Researcher: The target is the pyrophosphatase ppaX from Eubacteriales.

Target sequence: MNKIDTVLFDFDGTVMDTNNVILMSWQHTFRTLRGREEDREVIVKTFGEPLELTMKKFFPEVPAEEALEVYRSFHRDNFGELINLFPGMRELLAEVKRRGYKTGLVTSRLYNTTMQGLEKYEIKDMFDAVLTADDTDKHKPDPAPINITLEKLGSSPETSIMLGDTLFDLLCAKNAGVRSVLVSWSLALHGMTKEDLGEAAPDYIIQKPEELLEIIA

Starting binder: QDDDDKEKEYEAQVDILVALMMASEKTLEDVEEYVKEKNGDDEDEEDKKILAAAKSLYFKFKIALIRLYNKLAKAHADNDDDDDKYDNRYFQ

Predicted starting complex, target first:
């Protein structure tokens, strides 16, 4: 196993707990389009799916663009108040930096809300590079977001590791030739095994942020 | 024209895969319930295999849809006459 010198992080569901704003955005959408809320477990099972897919599943009779606008207007307006940093993540980022690893944030989220979250919790300086959806026209699971970030860091895929919580993250890392860690503190793939995930199987699954330190040691 | 035809083809493929994925999700839920009620805490090797197969099928459709939605997002961008129509609607 090659020694790791570079650690890449997804934002949503990995560094930042965005589950509440996502869940409340769905409930707002259900209230608006159906006149009532949906069972939380039904919504959570869709986390990490393409948004249009989930819209087609939940609102097959509504044009996807209309459902998307209802969802995204609430999400945008409420993001800053409903996000939280995951427990243990600040400590992990600080220790990874103290040990001299290069760090990158690789997110499918747009610049403005990404920066809003990083600034709210004062963790922007813990990333040597930040790659948002604005920075590329090729998005996860395409390897370009990782490849661009590694180029900015002067890093190679063989000495890099990517933490994420969705199939997008796992497939992106696989396509880039980067080892992957599935984080279990997010809801999207909670409880899934490597066997369950098939061709998207991660190299590691961790339950708590500090467990990464044993893997990269 | 060829980009319009490709986009319509991808959208038709999405509709089919969504239907298949939803059917596989329902099947997985039914298998999970069957295994839970039949065995309680007792694990049967055949039940484990059936459950694993149902999960694997469900995730295969999810992966296929992720890849297809990525192609569709590209086709929308190539076809977009108005910048405000393209957004990252395939990611939460």
């Amino acid at each position: 196993m090659n020694k790791i010198d570079t650690v890449l992080f997804d934002f949503d569901g990995t560094v930042m707990d965005t589950n509440n704003v996502i869940l409340m955005s769905w409930q707002h959408t259900f209230r608006t389009l159906r006149g009532r809320e949906e069972d939380r477990e039904v919504i959570v099972k869709t986390f990490g799916e393409p948004l249009e897919l989930t819209m087609k599943k939940f609102f097959p009779e509504v044009p996807a663009e209309e459902a998307l606008e209802v969802y995204r207007s609430f999400h945008r307006d409420n993001f800053g108040e409903l996000i939280n940093l995951f427990p243990g993540m600040r400590e992990l980022l600080a220790e990874v930096k103290r040990r001299g690893y290069k760090t990158g944030l690789v997110t499918s989220r747009l610049y403005n809300t990404t920066m809003q979250g990083l600034e709210k919790y004062e963790i922007k300086d813990m990333f040597d590079a930040v790659l948002t959806a604005d920075d590329t026209d090729k998005h996860k699971p395409d390897p370009a977001p990782i490849n661009i970030t590694l180029e900015k860091l002067g890093s190679s895929p063989e000495t890099s590791i990517m933490l994420g919580d969705t199939l997008f993250d796992l497939l992106c890392a696989k396509n880039a030739g980067v080892r992957s860690v599935l984080v279990s503190w997010s809801l999207a793939l909670h409880g899934m095994t490597k066997e369950d995930l098939g061709e998207a199987a991660p190299d590691y699954i961790i339950q708590k942020p500090e467990e990464l330190l044993e893997i990269i040691a | 024209q060829d980009d319009d035809d490709k986009e319509k083809e991808y959208e038709a493929q999405v509709d089919i895969l969504v239907a298949l994925m939803m059917a596989s999700e329902k099947t997985l839920e039914d298998v999970e319930e069957y295994v839970k009620e039949k065995n309680g805490d007792d694990e049967d090797e055949e039940d484990k295999k059936i459950l694993a197969a149902a999960k694997s099928l469900y995730f295969k459709f999810k992966i296929a849809l992720i890849r297809l939605y990525n192609k569709l997002a590209k086709a929308h961008a190539d076809n977009d006459d108005d910048d405000d129509k393209y957004d990252n609607r395939y990611f939460q």

Modeller: All structures and outcomes here are computed predictions, with no experimental confirmation.

Researcher: Does Y69→Q, in the binder's second helix, reduce predicted binding?

Modeller: Yes, it reduces it. The tyrosine lies against target P50, E52 and L53, whereas glutamine only grazes L53. This largely nonpolar patch probably suits a broad ring better than an amide. The starting binder remains the best design so far.

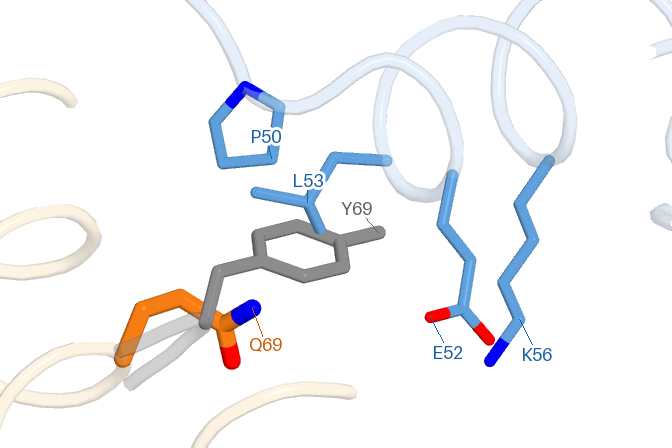
Y69→Q beside target P50, E52, L53 and K56, with the old side chain gray, the new one orange and target residues blue. In every panel, a dashed line is a polar contact in that particular model; the discussion ignores those that don't recur across predictions.

Researcher: Is E25→I/L72→Q harmful or helpful?

Modeller: Very harmful, the prediction suggests. The binder no longer settles into a reliable position. Its E25, in the first helix, forms a salt bridge with target K57 that isoleucine cannot make. Binder L72 has no steady target contact but might support the fold, so either substitution could be responsible.

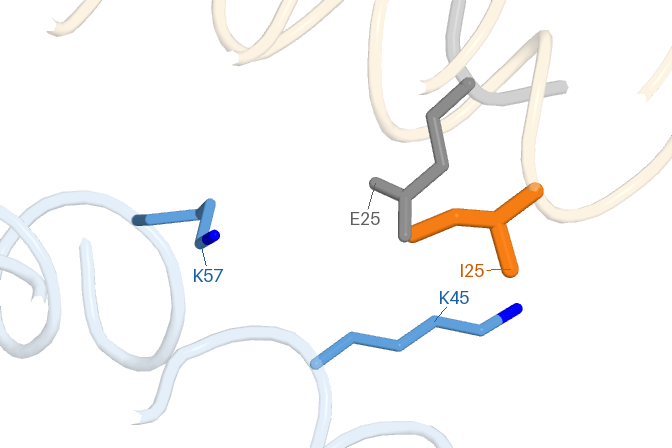
E25→I with target K45 and K57.

Researcher: Would you keep or drop M22→F/Q92→M?

Modeller: Drop it; predicted binding suffers. Phenylalanine rests on target K57 as methionine does. At the binder's last position, methionine keeps the contact with target L51 and adds I22, while binder N70 loses target P141. These small shifts don't clearly explain the decline.

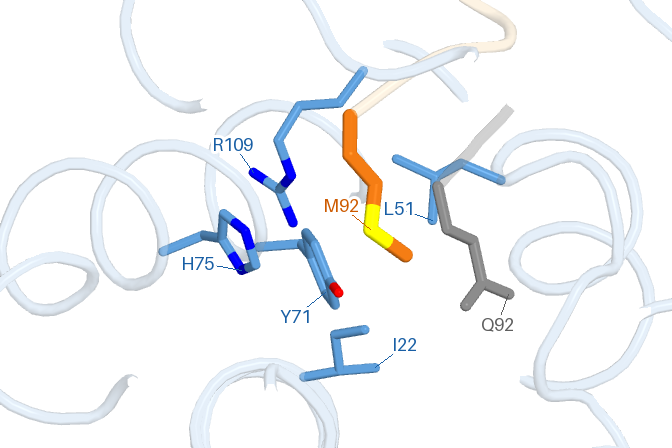
Q92→M near target I22, L51 and Y71, with the old binder laid onto the new pose.

Researcher: Does Y69→K bind less or more avidly than the best design so far?

Modeller: Far less avidly, by prediction, and with no dependable placement. Lysine might seem a partner for target E52, but like glutamine it lacks the ring that covers P50 and L53. Its charge may also sit poorly near target K56.

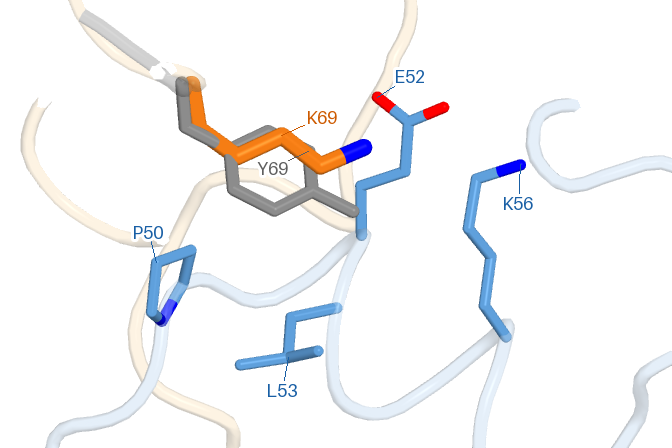
Y69→K laid onto the earlier design's pose, with target P50, E52, L53 and K56.

Researcher: Does R89→I/Y90→G, in the binder's third helix, weaken binding?

Modeller: Yes, modelled binding weakens. R89 and Y90 make backbone hydrogen bonds with target E52 and L51 respectively, and R89 adds a salt bridge to E52. The replacements only brush that stretch. Lost charge or glycine's flexibility could each loosen the pairing.

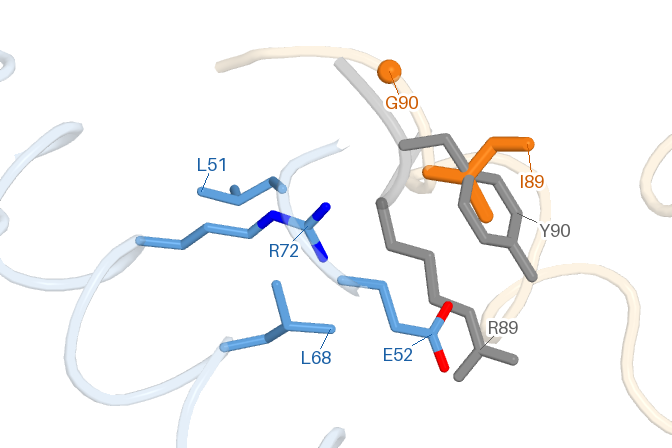
R89→I/Y90→G with target L51, E52, L68 and R72.

Researcher: Is R67→K, in the second helix, harmful or helpful?

Modeller: Helpful, the model indicates, and it becomes the best design so far. Both side chains form a salt bridge with target E199, so the local contact doesn't explain the gain. Elsewhere, binder Y10 gains a hydrogen bond to target E52 while binder R89 loses its salt bridge there.

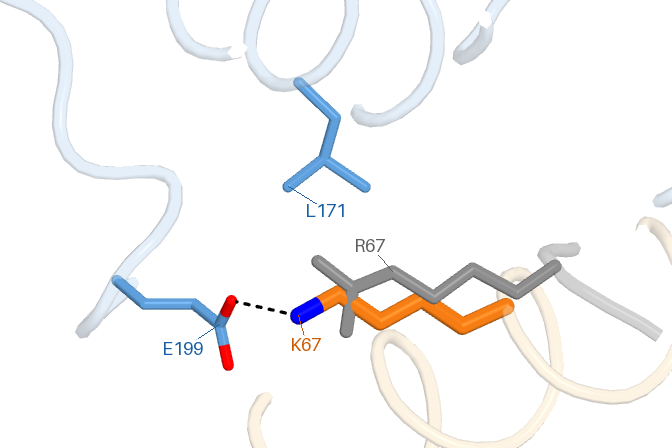
R67→K with target L171 and E199.

Researcher: Would you keep or drop Y10→L/I66→Y?

Modeller: Drop it; predicted binding falls sharply. Leucine loses Y10's hold on target E52. Binder I66 nestles among target P141, L167 and F168, but tyrosine keeps only F168 of these and meets E49 as the binder shifts. The ring may be too bulky, though the lost hydrogen bond could matter too.

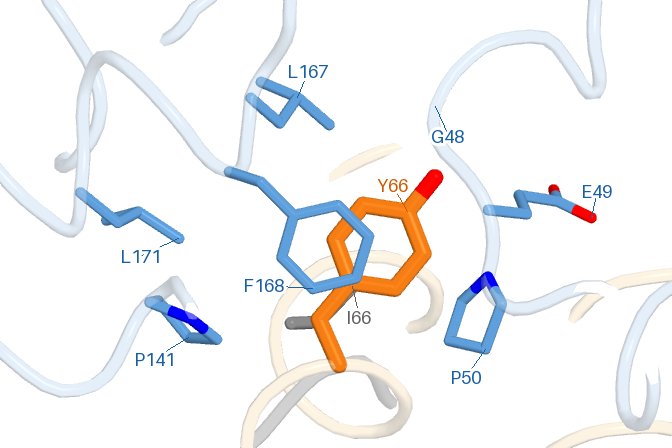
I66→Y among target E49, P141, L167 and F168.

Researcher: Does D87→F, in the third helix, bind less or more avidly?

Modeller: Less avidly, in the model. Aspartate hardly reaches target L110, while phenylalanine presses against L110, A133 and H139. Neighbouring contacts rearrange, with binder R89 leaving target H139 and binder Y90 leaving target R72. The ring may displace its neighbours, so extra contact is no guarantee of improvement.

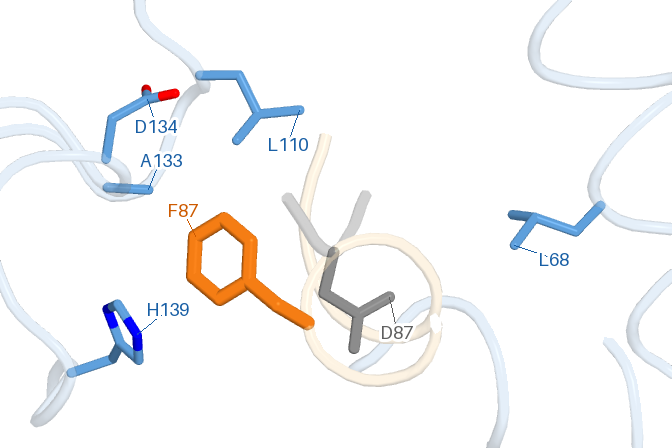
D87→F with target L110, A133, D134 and H139.

Researcher: Does N70→Y/N88→Q reduce binding?

Modeller: No, predicted binding increases, and this is now the best design so far. Binder N70 only skims the target, whereas tyrosine reaches target P50 and H139, plausibly filling a gap. Q88 makes a hydrogen bond involving the backbone with target R72, which N88 simply leans on. The whole binder also shifts, so neither substitution earns sole credit.

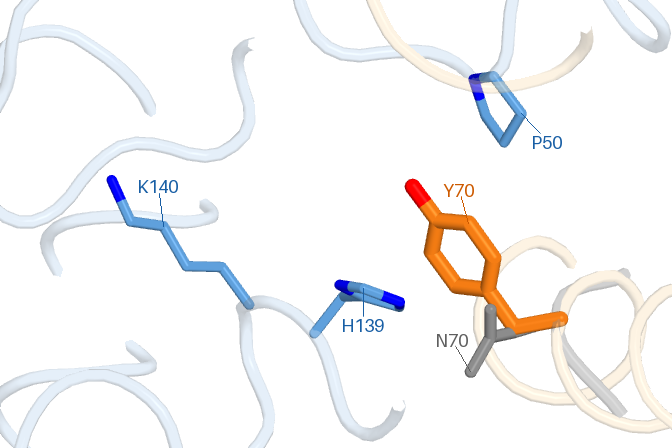
N70→Y near target P50, H139 and K140, with the old binder laid onto the new pose.

Researcher: Is Q1→M/Q92→F, at the binder's two ends, harmful or helpful?

Modeller: Neither, going by the prediction, so it isn't carried forward. Position 1 stays clear of the target. Phenylalanine keeps Q92's contacts with target I22 and R109 but loses its hydrogen bonds to Y71 and the L110 backbone. Burying the ring may compensate.

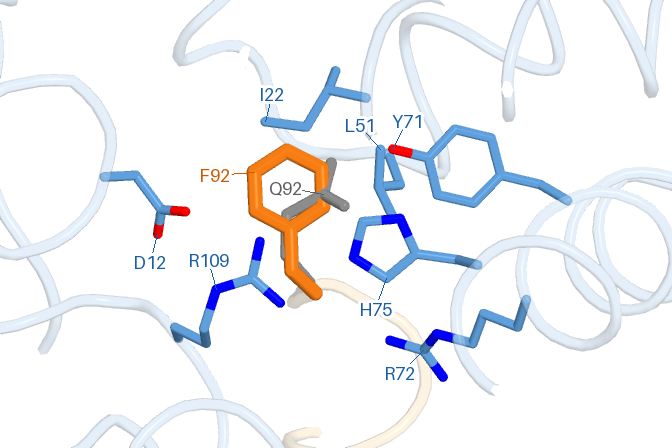
Q92→F with target I22, L51, Y71 and R109.

Researcher: Would you keep or drop S56→Q/D87→L?

Modeller: Keep it; predicted binding improves, making this the best design so far. In the second helix, glutamine reaches further than serine, bonding to the backbone of target E195 and touching G198. Leucine removes a negative charge close to target D134 and rests on L110. It may fit more easily than phenylalanine, but the gain belongs to the pair.

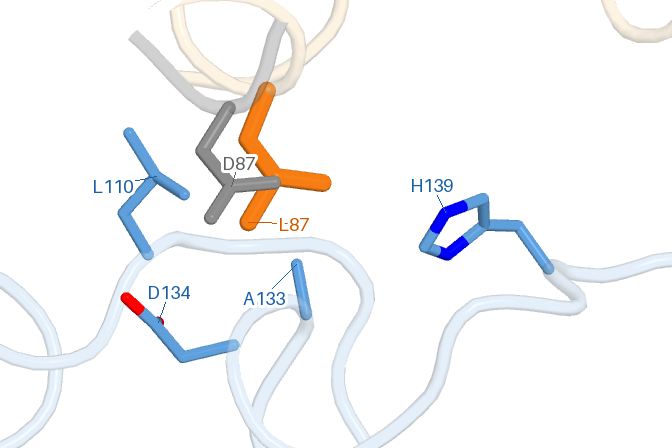
D87→L with target L110, A133, D134 and H139.

Researcher: Does Q92→P bind less or more avidly?

Modeller: Much less avidly, as modelled. Proline keeps target I22 but loses Y71, R109 and the backbone bond with L110. Phenylalanine gives up the same hydrogen bonds without a predicted penalty, so proline's constrained backbone and short reach are likelier causes.

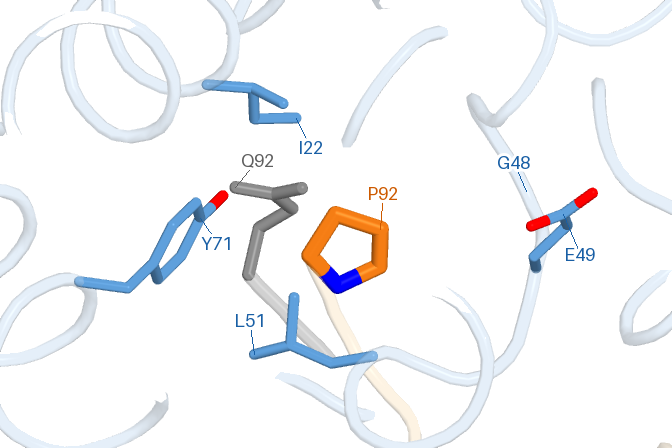
Q92→P near target I22, L51 and Y71, with the old binder laid onto the new pose.

Researcher: Does V18→L/Q92→N weaken binding?

Modeller: Yes, it is predicted to. In the first helix, leucine keeps valine's contacts with target K56 and K57 but loses L53. Asparagine preserves the hydrogen bonds to target Y71 and L110, yet no longer reaches I22 or R109. Either change in fit could be the cause.

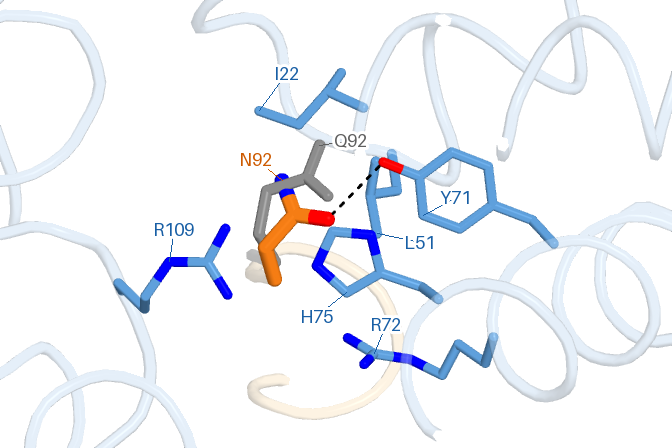
Q92→N with target I22, L51, Y71 and R109.

Researcher: Is F91→R, in the binder's tail, harmful or helpful?

Modeller: Neither, computationally, so F91 stays. Arginine retains the contacts with target R72, S108, L110 and A133, loses H139 and adds a hydrogen bond to S108. Its long stem and flat tip apparently stand in for the ring.

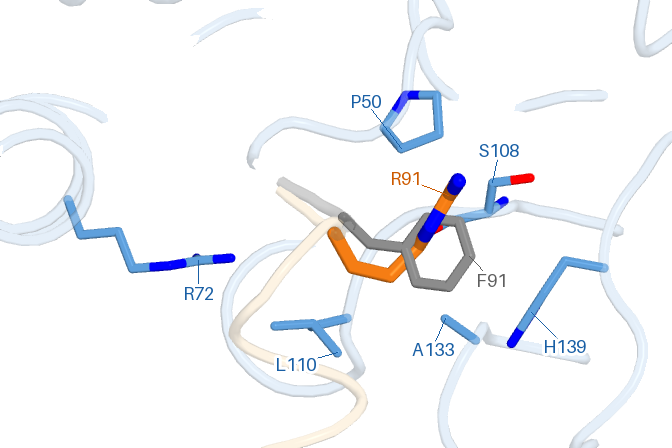
F91→R with target R72, S108, L110, A133 and H139.

Researcher: Would you keep or drop K55→R, in the second helix?

Modeller: Either would do; predicted binding hardly shifts, and K55 stays. Both form a salt bridge with target D196, and arginine's added contact with M192 brings no evident benefit.

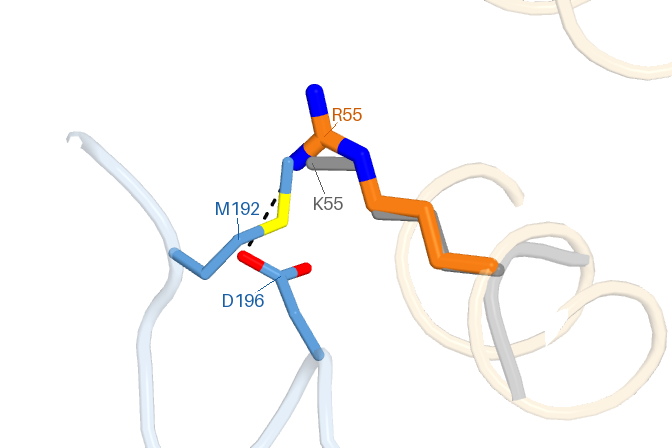
K55→R with target M192 and D196.

Researcher: Does M21→Y/R89→K bind less or more avidly?

Modeller: Far less avidly, according to the prediction. In the first helix, tyrosine turns methionine's glancing contacts into a hydrogen bond with target E49 and contact with L53. Lysine, however, loses R89's backbone bonds with target L51 and E52, and binder Y10 and E11 lose their bonds to target E52 and K56. These losses probably outweigh the gain, though either substitution might trigger them.

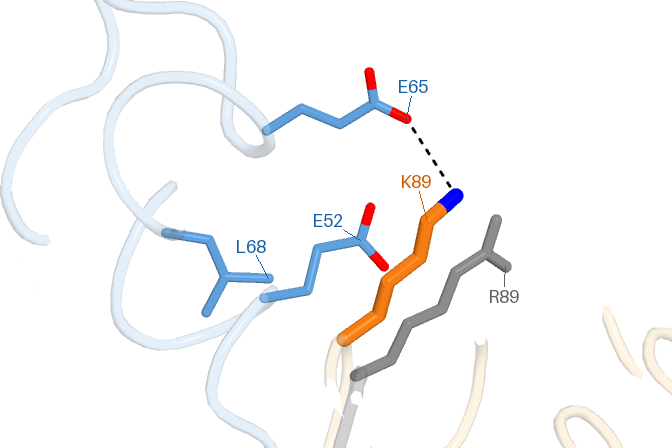
R89→K with target E52, E65 and L68.

Researcher: Which candidate is best overall?

Modeller: The one carrying S56→Q/R67→K/N70→Y/D87→L/N88→Q. It has a confidently modelled interface and is predicted to bind far better than the starting design.

Final binder: QDDDDKEKEYEAQVDILVALMMASEKTLEDVEEYVKEKNGDDEDEEDKKILAAAKQLYFKFKIALIKLYYKLAKAHADNDDDDDKYLQRYFQ

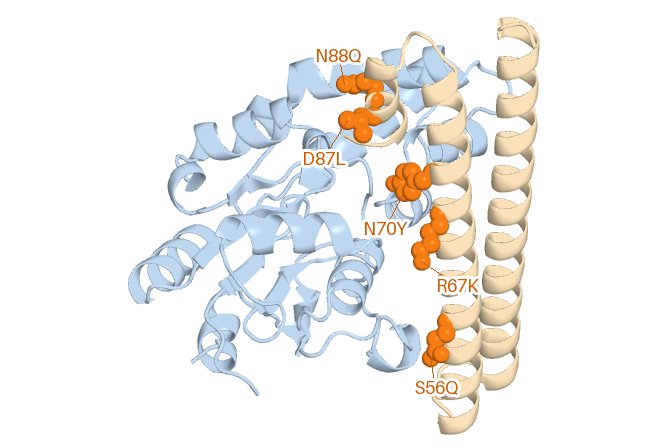
The final complex, with the target pale blue, the binder pale orange and side chains that differ from the start as orange spheres.

Researcher: What does this target want from a binder?

Modeller: The predictions favor covering the target's stretch from E49 to K57. The clearest preference is tyrosine at binder position 69, over target P50, E52 and L53. In the first helix, Y10 bonds to target E52, V18 supplies a compact nonpolar contact, and acidic E11, D15 and E25 meet target K56 and K57.

In the second helix, the favored design sets hydrophobic F59, I63 and I66 against the target's patch of P141, L167, F168 and L171. Positive charges at binder positions 55 and 62 meet target D196 and E49, with lysine or arginine serving at 55. Binder Q56, Y70, L87 and Q88 add reach, though each is supported only as part of a pair, and lysine is preferred at 67 for unclear reasons.

At the binder's end, the predictions favor R89 and Y90 pairing with the backbone of target L51 and E52, phenylalanine or arginine at 91, and glutamine or phenylalanine at 92. They disfavor glutamine or lysine at 69, phenylalanine at 87 and proline at 92. With less certainty, they also warn against a bulky ring at 66, losing the acid at 25, or replacing R89.